# Designing a minibinder against a Rieske domain-containing protein from Bacteroidota

Target sequence: MKKNKFKIIITALLLWGSTSAFSQIAFPTITINLNYPQFQRLKLDGGFVYVEGSWKGIILYRQNDNTYLAYERACSHHPNDPCGLVQVDGSSLFMICNCCRSSFNFSDGQPMGGPASRPLIQYRIDLDGSTLKISDEIIN

Starting minibinder: DQIQEDLEYLQEIIDAIQEILAEGGPSKIMRRAMRDSARRILKILKKLAKNKDATKEQKAQIVVMQKQAREILKQAQ

Folding the sequences together gives this model.
Amino acid sequence: MKKNKFKIIITALLLWGSTSAFSQIAFPTITINLNYPQFQRLKLDGGFVYVEGSWKGIILYRQNDNTYLAYERACSHHPNDPCGLVQVDGSSLFMICNCCRSSFNFSDGQPMGGPASRPLIQYRIDLDGSTLKISDEIIN
Amino acid sequence: DQIQEDLEYLQEIIDAIQEILAEGGPSKIMRRAMRDSARRILKILKKLAKNKDATKEQKAQIVVMQKQAREILKQAQ
Repeated sequence: MKKNKFKIIITALLLWGSTSAFSQIAFPTITINLNYPQFQRLKLDGGFVYVEGSWKGIILYRQNDNTYLAYERACSHHPNDPCGLVQVDGSSLFMICNCCRSSFNFSDGQPMGGPASRPLIQYRIDLDGSTLKISDEIIN
Repeated sequence: DQIQEDLEYLQEIIDAIQEILAEGGPSKIMRRAMRDSARRILKILKKLAKNKDATKEQKAQIVVMQKQAREILKQAQ
């Protein structure tokens, strides 16, 4: 009986630990109406907008065929540094931290160059018609 | 004018890619990304050229931008 309770406690701690990403970056679900003028860039494949509401903000990107991706702007190399803020490069070919020069691809947020060794955090998107929701569930 | 805003945005992308190409030395991965972007831009421009609300001036701009995007495809091989 004590050994079974100890197993349950260990399992609960492991499950609690595996959800630590939600406790670090918690924000209310962001609801976006894609028909609003500020979101018109998202009607073009390769278009993006910056969205408030996460750790340092979100890059919301339209890949193709109505596929949308939401990336955390906190640089994966130095996320706690005030300058660790990722932006879309002027060419729109990649995302970049101007502080450390880590660059990241849009397809999966993986580093393409610079010191970063981990991808940008990617948030779950739910799309229903023209209503796009970004939740704090990390999917990568 | 949504067409004009889209053309200005696509032109900024074209100009930025051409600047990288002019500086020389993009990686193989970067050259593929440039080609993919140029093909996407050409597809968008083709749709805008067929839009009945596009002005003659906008259609002329589209032809110029299509030439620019095809040059990116050539240079980024």

The structures and effects we discuss are predictions from a structural model, plausible but untested by experiment.

## Arginine in place of Ile20, asparagine in place of Ala33

We begin with the starting design as our reference, the best design so far. Our first candidate has arginine in place of Ile20, on the binder's first helix, and asparagine in place of Ala33, on its second, and it is predicted to bind far worse. Both original residues graze the target's Leu93, and Ile20 also brushes its Ser91. After the change, the model cannot place the binder reliably. Polar groups may be unwelcome beside that leucine, but we cannot separate the two substitutions here.

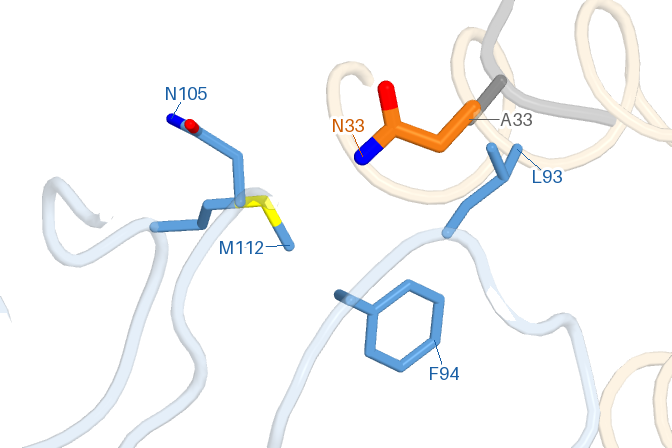
Asparagine in place of Ala33 near the target's Leu93, Phe94, Asn105 and Met112, with the old side chain in gray, the new one in orange and target residues in blue. These views use one predicted model apiece and draw its polar contacts as dashes; the text follows the consensus of the predictions, so the two can differ.

## Aspartate in place of Arg40

Aspartate in place of the binder's Arg40 is computed to be strongly unfavorable. The arginine, on the second helix, lies against the target's Asp45 and Gly46, while the candidate has no dependable docked position. Bringing a negative charge up to Asp45 plausibly contributes, as may the shorter reach.

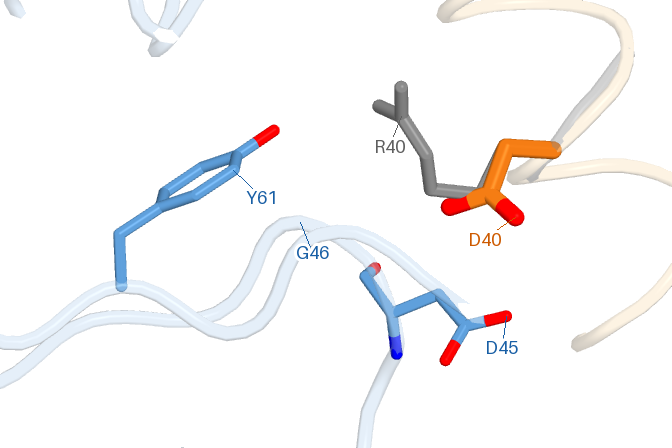
Aspartate in place of Arg40, laid onto the earlier design's pose, with the target's Asp45, Gly46 and Tyr61.

## Glutamine in place of Tyr9

With glutamine in place of Tyr9, the binder is predicted to bind much worse. This tyrosine extends from the first helix to rest against the target's Arg41 and Leu44. Without it, the arrangement of the complex becomes uncertain, presumably because a flexible amide cannot supply the broad surface of a ring.

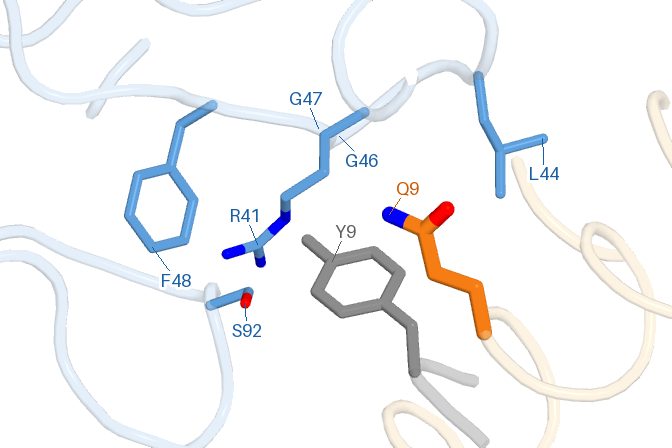
Glutamine in place of Tyr9, shown with target residues including Arg41, Leu44 and Phe48.

## Valine in place of Ala16

Valine in place of Ala16, further along the same helix, is predicted to impair binding. Alanine meets the target's Ser91, and valine reaches Gly90 as well, so added contact is no guarantee of improvement. The branched side chain may crowd this loop, and valine is also less suited to a helix than alanine.

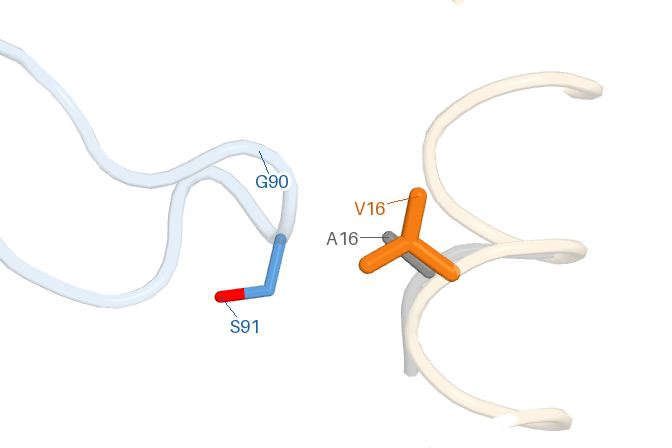
Valine in place of Ala16 beside the target's Gly90 and Ser91.

## Phenylalanine in place of Tyr9

Next comes phenylalanine in place of the binder's Tyr9, which is computed to be unfavorable. The ring still lies against the target's Arg41 and Leu44, and now touches Gly47 too. The penalty is smaller than with glutamine, suggesting that the ring does much of the work. The hydroxyl seems to matter as well, though the contacts do not show why.

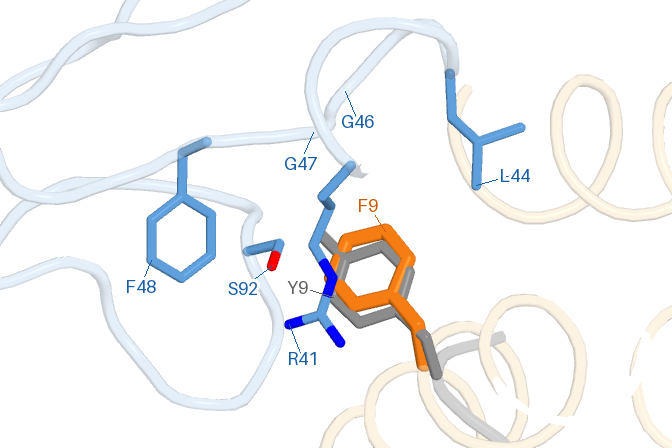
Phenylalanine in place of Tyr9 among target residues including Arg41, Leu44 and Gly47.

## Isoleucine in place of Glu5

Isoleucine in place of Glu5 leaves predicted binding about the same. The glutamate, early in the first helix, only skims the target's Arg41, and isoleucine makes no lasting contact. This position appears to lie at the fringe of the interface.

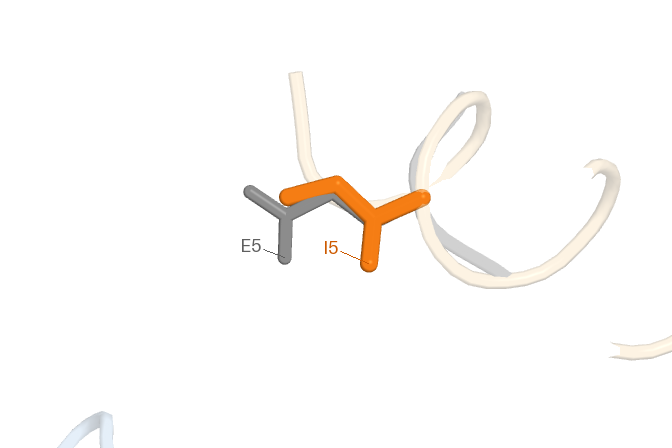
Isoleucine in place of Glu5, with no target residue near enough to be drawn.

## Threonine in place of Tyr9

Threonine in place of the binder's Tyr9 is predicted to impair binding severely. Where tyrosine covers the target's Arg41 and Leu44, we now get no trustworthy binding geometry. Threonine has a hydroxyl, but probably lacks the reach and surface to stand in for the ring.

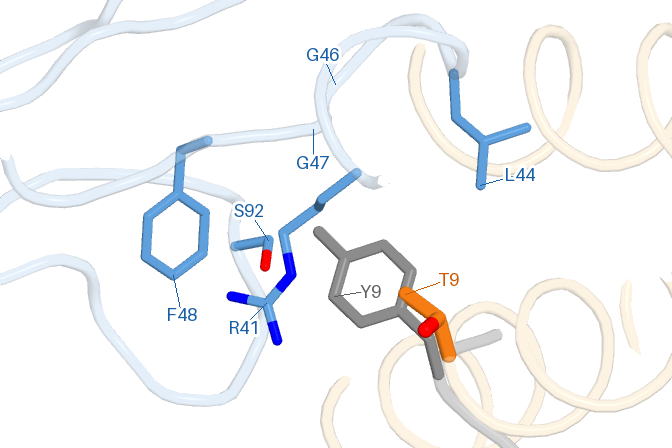
Threonine in place of Tyr9, with target residues including Arg41, Leu44 and Phe48.

## Glutamine in place of Met30

Now to the second helix, where glutamine in place of Met30 gives a candidate predicted to bind worse. Methionine sits against both Leu93 and Phe94 of the target, and glutamine keeps only Phe94. The binder's Ile29 and Ala33 also come into contact with Phe94, without making up the difference. A polar amide is likely a poor partner for this hydrophobic patch.

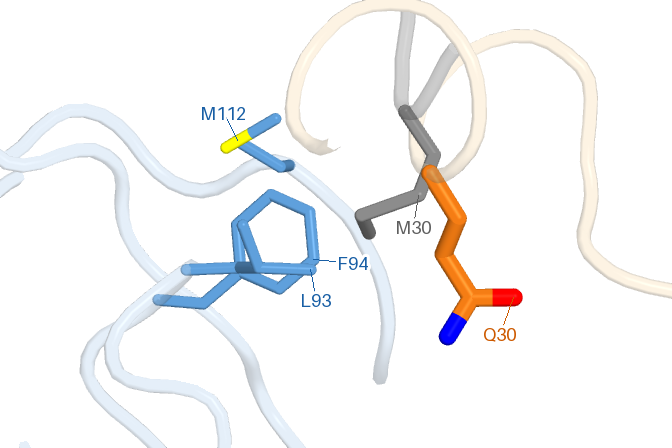
Glutamine in place of Met30 near the target's Leu93, Phe94 and Met112.

## Leucine in place of Met30

Leucine in place of the binder's Met30 is predicted to improve binding. It touches the same target residues, Leu93 and Phe94, so the contacts alone do not explain the gain. Leucine is hydrophobic and less flexible than methionine, and may fit the patch more snugly. This candidate becomes the reference, and Leu30 is carried forward.

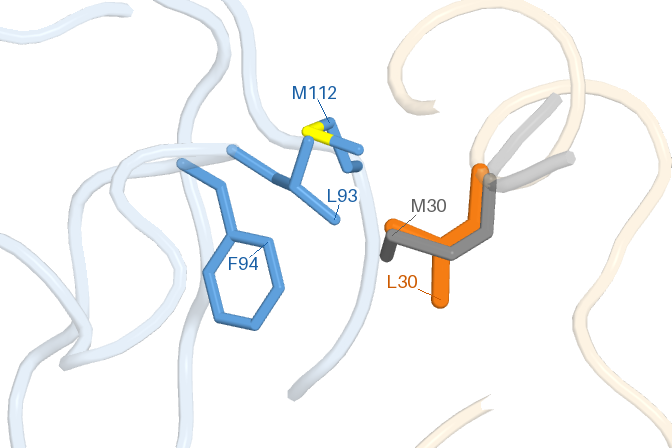
Leucine in place of Met30 near the target's Leu93, Phe94 and Met112.

## Lysine in place of Arg40

On this new reference, lysine in place of Arg40 is computed to be highly unfavorable. The binder's arginine lies along the target's Asp45 and Gly46, whereas with lysine the model finds no convincing placement. Evidently, keeping the positive charge is not enough in this setting, and we have no contacts to tell us why.

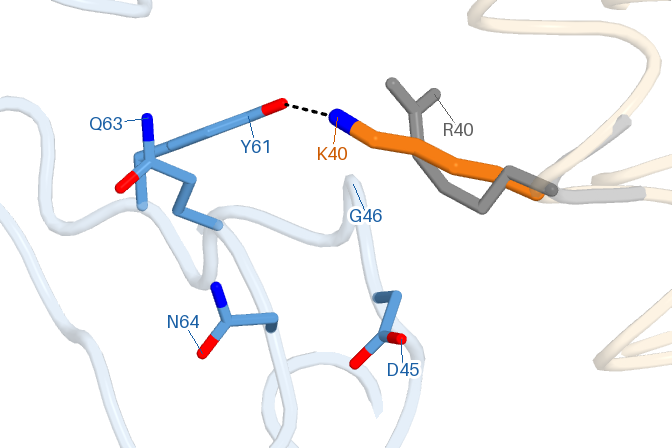
Lysine in place of Arg40, with target residues including Asp45, Gly46 and Gln63.

## Leucine in place of Gln2, asparagine in place of Ala33

A candidate with leucine in place of Gln2 and asparagine in place of Ala33 is predicted to bind worse. At the start of the first helix, leucine gives up the contact that Gln2 makes with the target's Gln40. Asparagine, like alanine, touches the target's Leu93. The salt bridge between binder Asp6 and target Arg41 also disappears. That end of the interface may be loosening, but we cannot assign the cost to either substitution alone.

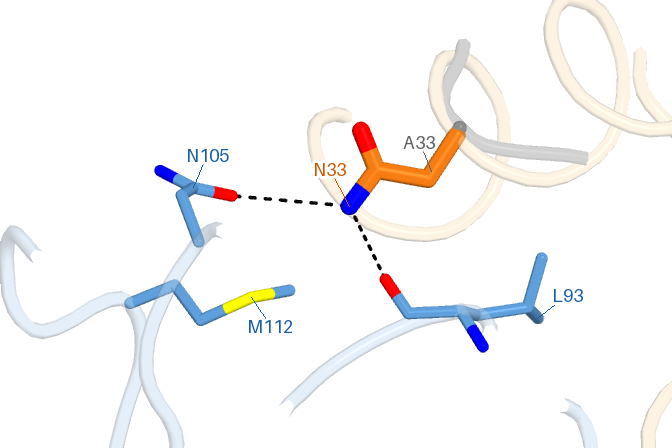
Asparagine in place of Ala33 with the target's Leu93, Asn105 and Met112.

## Leucine in place of Asp6

Leucine in place of the binder's Asp6 is predicted to impair binding greatly. From the first helix, aspartate touches the target's Leu44 and forms a salt bridge with its Arg41. Leucine preserves the Leu44 contact but has no charge to offer the arginine, which points to the salt bridge as an important anchor.

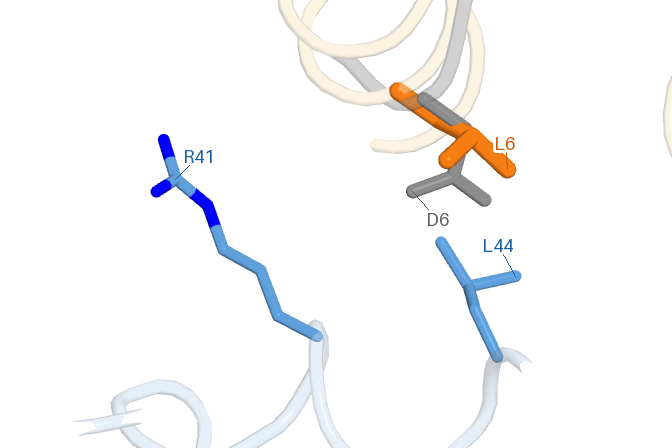
Leucine in place of Asp6 beside the target's Arg41 and Leu44.

## Leucine in place of Ile29, phenylalanine in place of Leu30

Together, leucine in place of Ile29 and phenylalanine in place of Leu30 are computed to be very unfavorable. Binder position 29 goes from grazing the target's Met112 to resting against it. Phenylalanine keeps the target's Phe94 and reaches Met112, but lets go of Leu93. On the first helix, Gln2 loses the target's Gln40 and Asp6 loses its salt bridge to Arg41. The reshaped pair may shift the whole binder, though their separate effects are unknown.

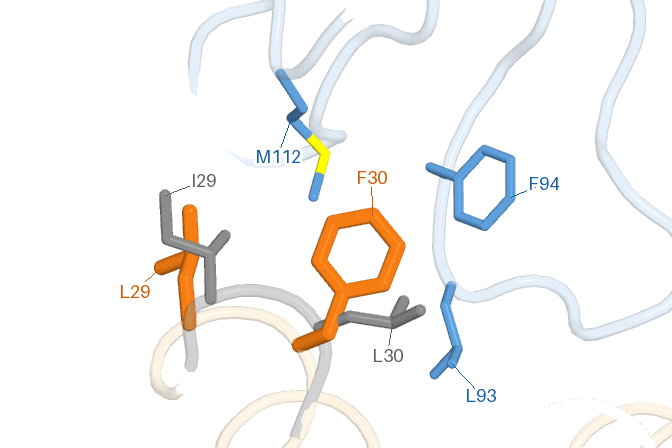
Phenylalanine in place of Leu30 and leucine in place of Ile29, with the target's Leu93, Phe94 and Met112.

## Aspartate in place of Lys50

With aspartate in place of Lys50, on the second helix, predicted binding is essentially unchanged. Neither side chain holds a steady contact with the target, which probably explains why reversing the charge matters so little. The binder's Gln2 slips off the target's Gln40, so that contact seems dispensable here. We keep the reference.

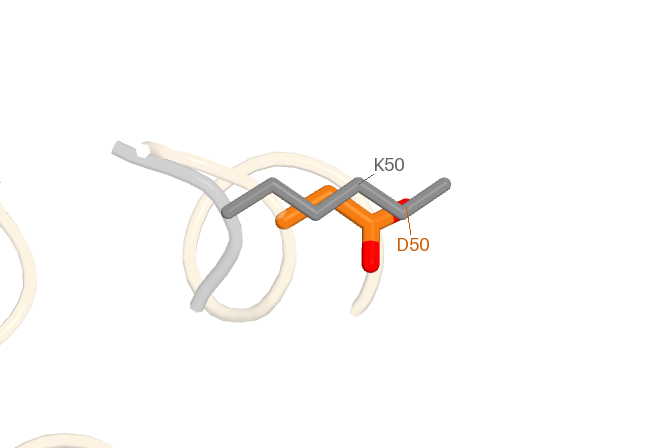
Aspartate in place of Lys50, with no target residue close enough to appear.

## Glutamine in place of Met34

Glutamine in place of Met34 yields a candidate predicted to bind far worse. This second-helix methionine leans on the target's Leu93, and without it the docking is unresolved. As at position 30, a polar side chain of similar length seems unable to replace hydrophobic cover over that leucine.

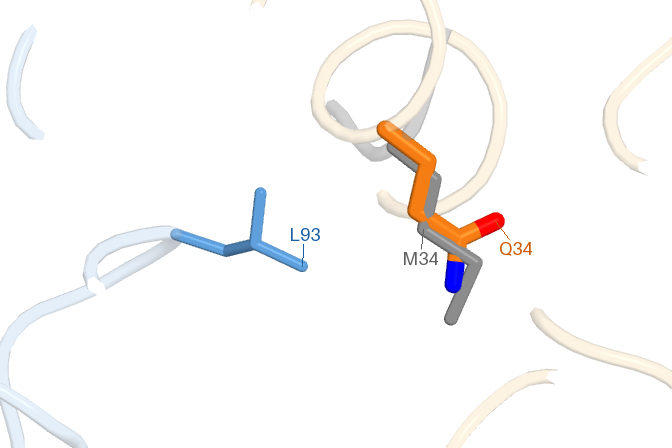
Glutamine in place of Met34 next to the target's Leu93.

## Arginine in place of Ile20

Arginine in place of the binder's Ile20, this time alone, is predicted to impair binding sharply. Isoleucine makes only glancing contact with the target's Ser91 and Leu93, and arginine makes none that persists. So small a loss hardly explains the result. Perhaps a charge disturbs the hydrophobic surroundings, or the packing between the binder's own helices.

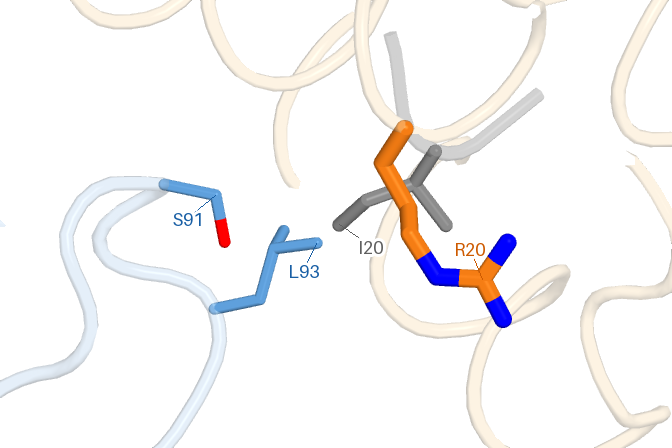
Arginine in place of Ile20 with the target's Ser91 and Leu93.

## Glutamine in place of Ile29, asparagine in place of Ile44

Combining glutamine in place of Ile29 with asparagine in place of Ile44, both on the second helix, is computed to be favorable. Glutamine settles against the target's Met112, which isoleucine only brushes. Asparagine keeps the old contact with the target's Leu44, and adds contact with Asp45, including a hydrogen bond to its backbone.

Nearby, the binder's Lys43 now meets the target's Asp45 and forms salt bridges with it and with Asp65, while the binder's Arg40 loses touch with the target's Gly46. This polar network is a plausible source of the gain, but neither substitution is tested alone. Both go into the new reference.

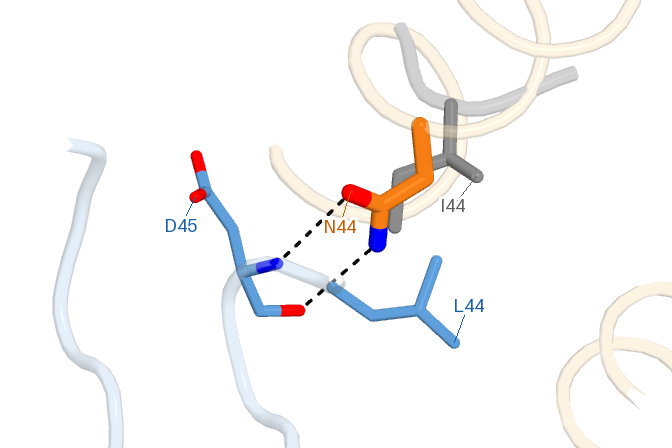
Asparagine in place of Ile44 beside the target's Leu44 and Asp45.

## Lysine in place of Arg40, alongside Gln29 and Asn44

On this background, lysine in place of the binder's Arg40 is predicted to improve binding. Arginine now touches only the target's Asp45, while lysine reaches Asp45, Gly46 and Gln63. Notice that the same substitution is computed to be highly unfavorable before Gln29 and Asn44 arrive. The rearranged contacts around Asp45 may create a setting that suits the slimmer side chain. Lys40 joins the reference.

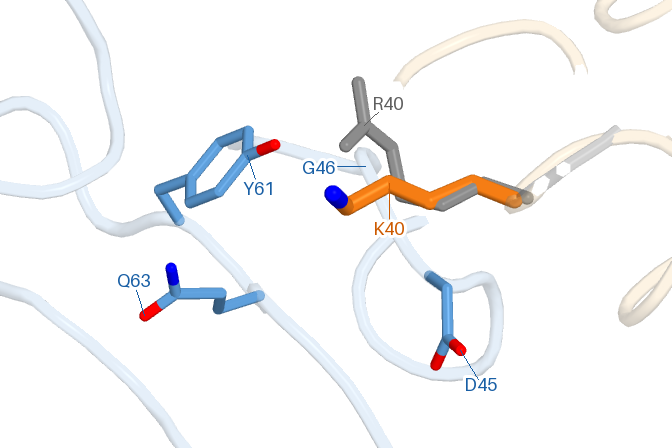
Lysine in place of Arg40 with the target's Asp45, Gly46, Tyr61 and Gln63.

## Glutamine in place of Asn44

With glutamine in place of Asn44, the candidate is predicted to bind much worse. It still touches the target's Leu44, but loses the contact with Asp45 and the hydrogen bond to that residue's backbone. The amide is the same, so the extra methylene group probably carries it out of position.

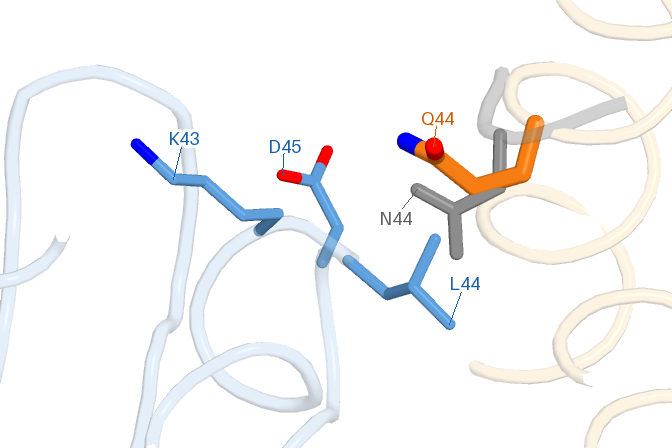
Glutamine in place of Asn44 with the target's Lys43, Leu44 and Asp45.

## What the predictions favor against this target

Our best design carries Gln29, Leu30, Lys40 and Asn44. It has a confidently modelled interface and is predicted to bind far better than the starting design.

Final minibinder: DQIQEDLEYLQEIIDAIQEILAEGGPSKQLRRAMRDSARKILKNLKKLAKNKDATKEQKAQIVVMQKQAREILKQAQ

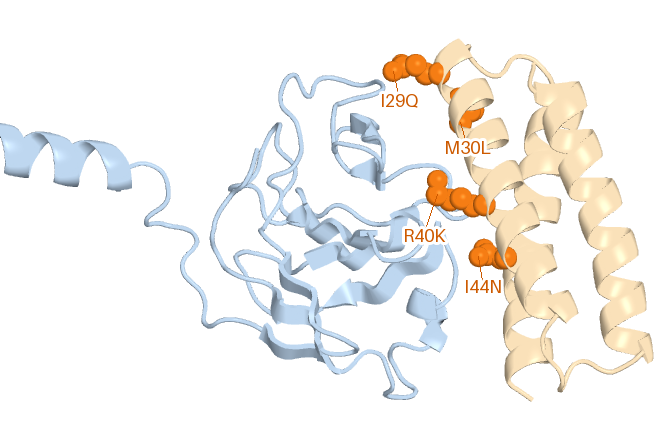
The final complex, with the target in pale blue, the binder in pale orange and side chains that differ from the start as orange spheres.

At the target's Arg41 and Leu44, the predictions favor binder Asp6 for its salt bridge and Tyr9 for its large ring. Phenylalanine is an inferior stand-in at position 9, and glutamine or threonine costs much more.

Around the target's Leu93 and Phe94, they favor hydrophobic side chains: Leu30 and Met34, accompanied by Ile17, Ile20 and Ala33. Avoid glutamine at 30 or 34 and arginine at 20. Beside the target's Ser91, small Ala16 is preferred to valine, while Gln29 is accommodated against its Met112.

Near the target's Asp45 and Asp65, they favor positive charge and a precisely placed amide, supplied by binder Lys40, Lys43 and Asn44. Avoid aspartate at 40 and glutamine at 44, and remember that lysine at 40 is favored only once Gln29 and Asn44 are present. The binder's Lys47 sits near the like-charged Arg62 of the target, an untested possible liability, while positions 5 and 50 tolerate the substitutions tried.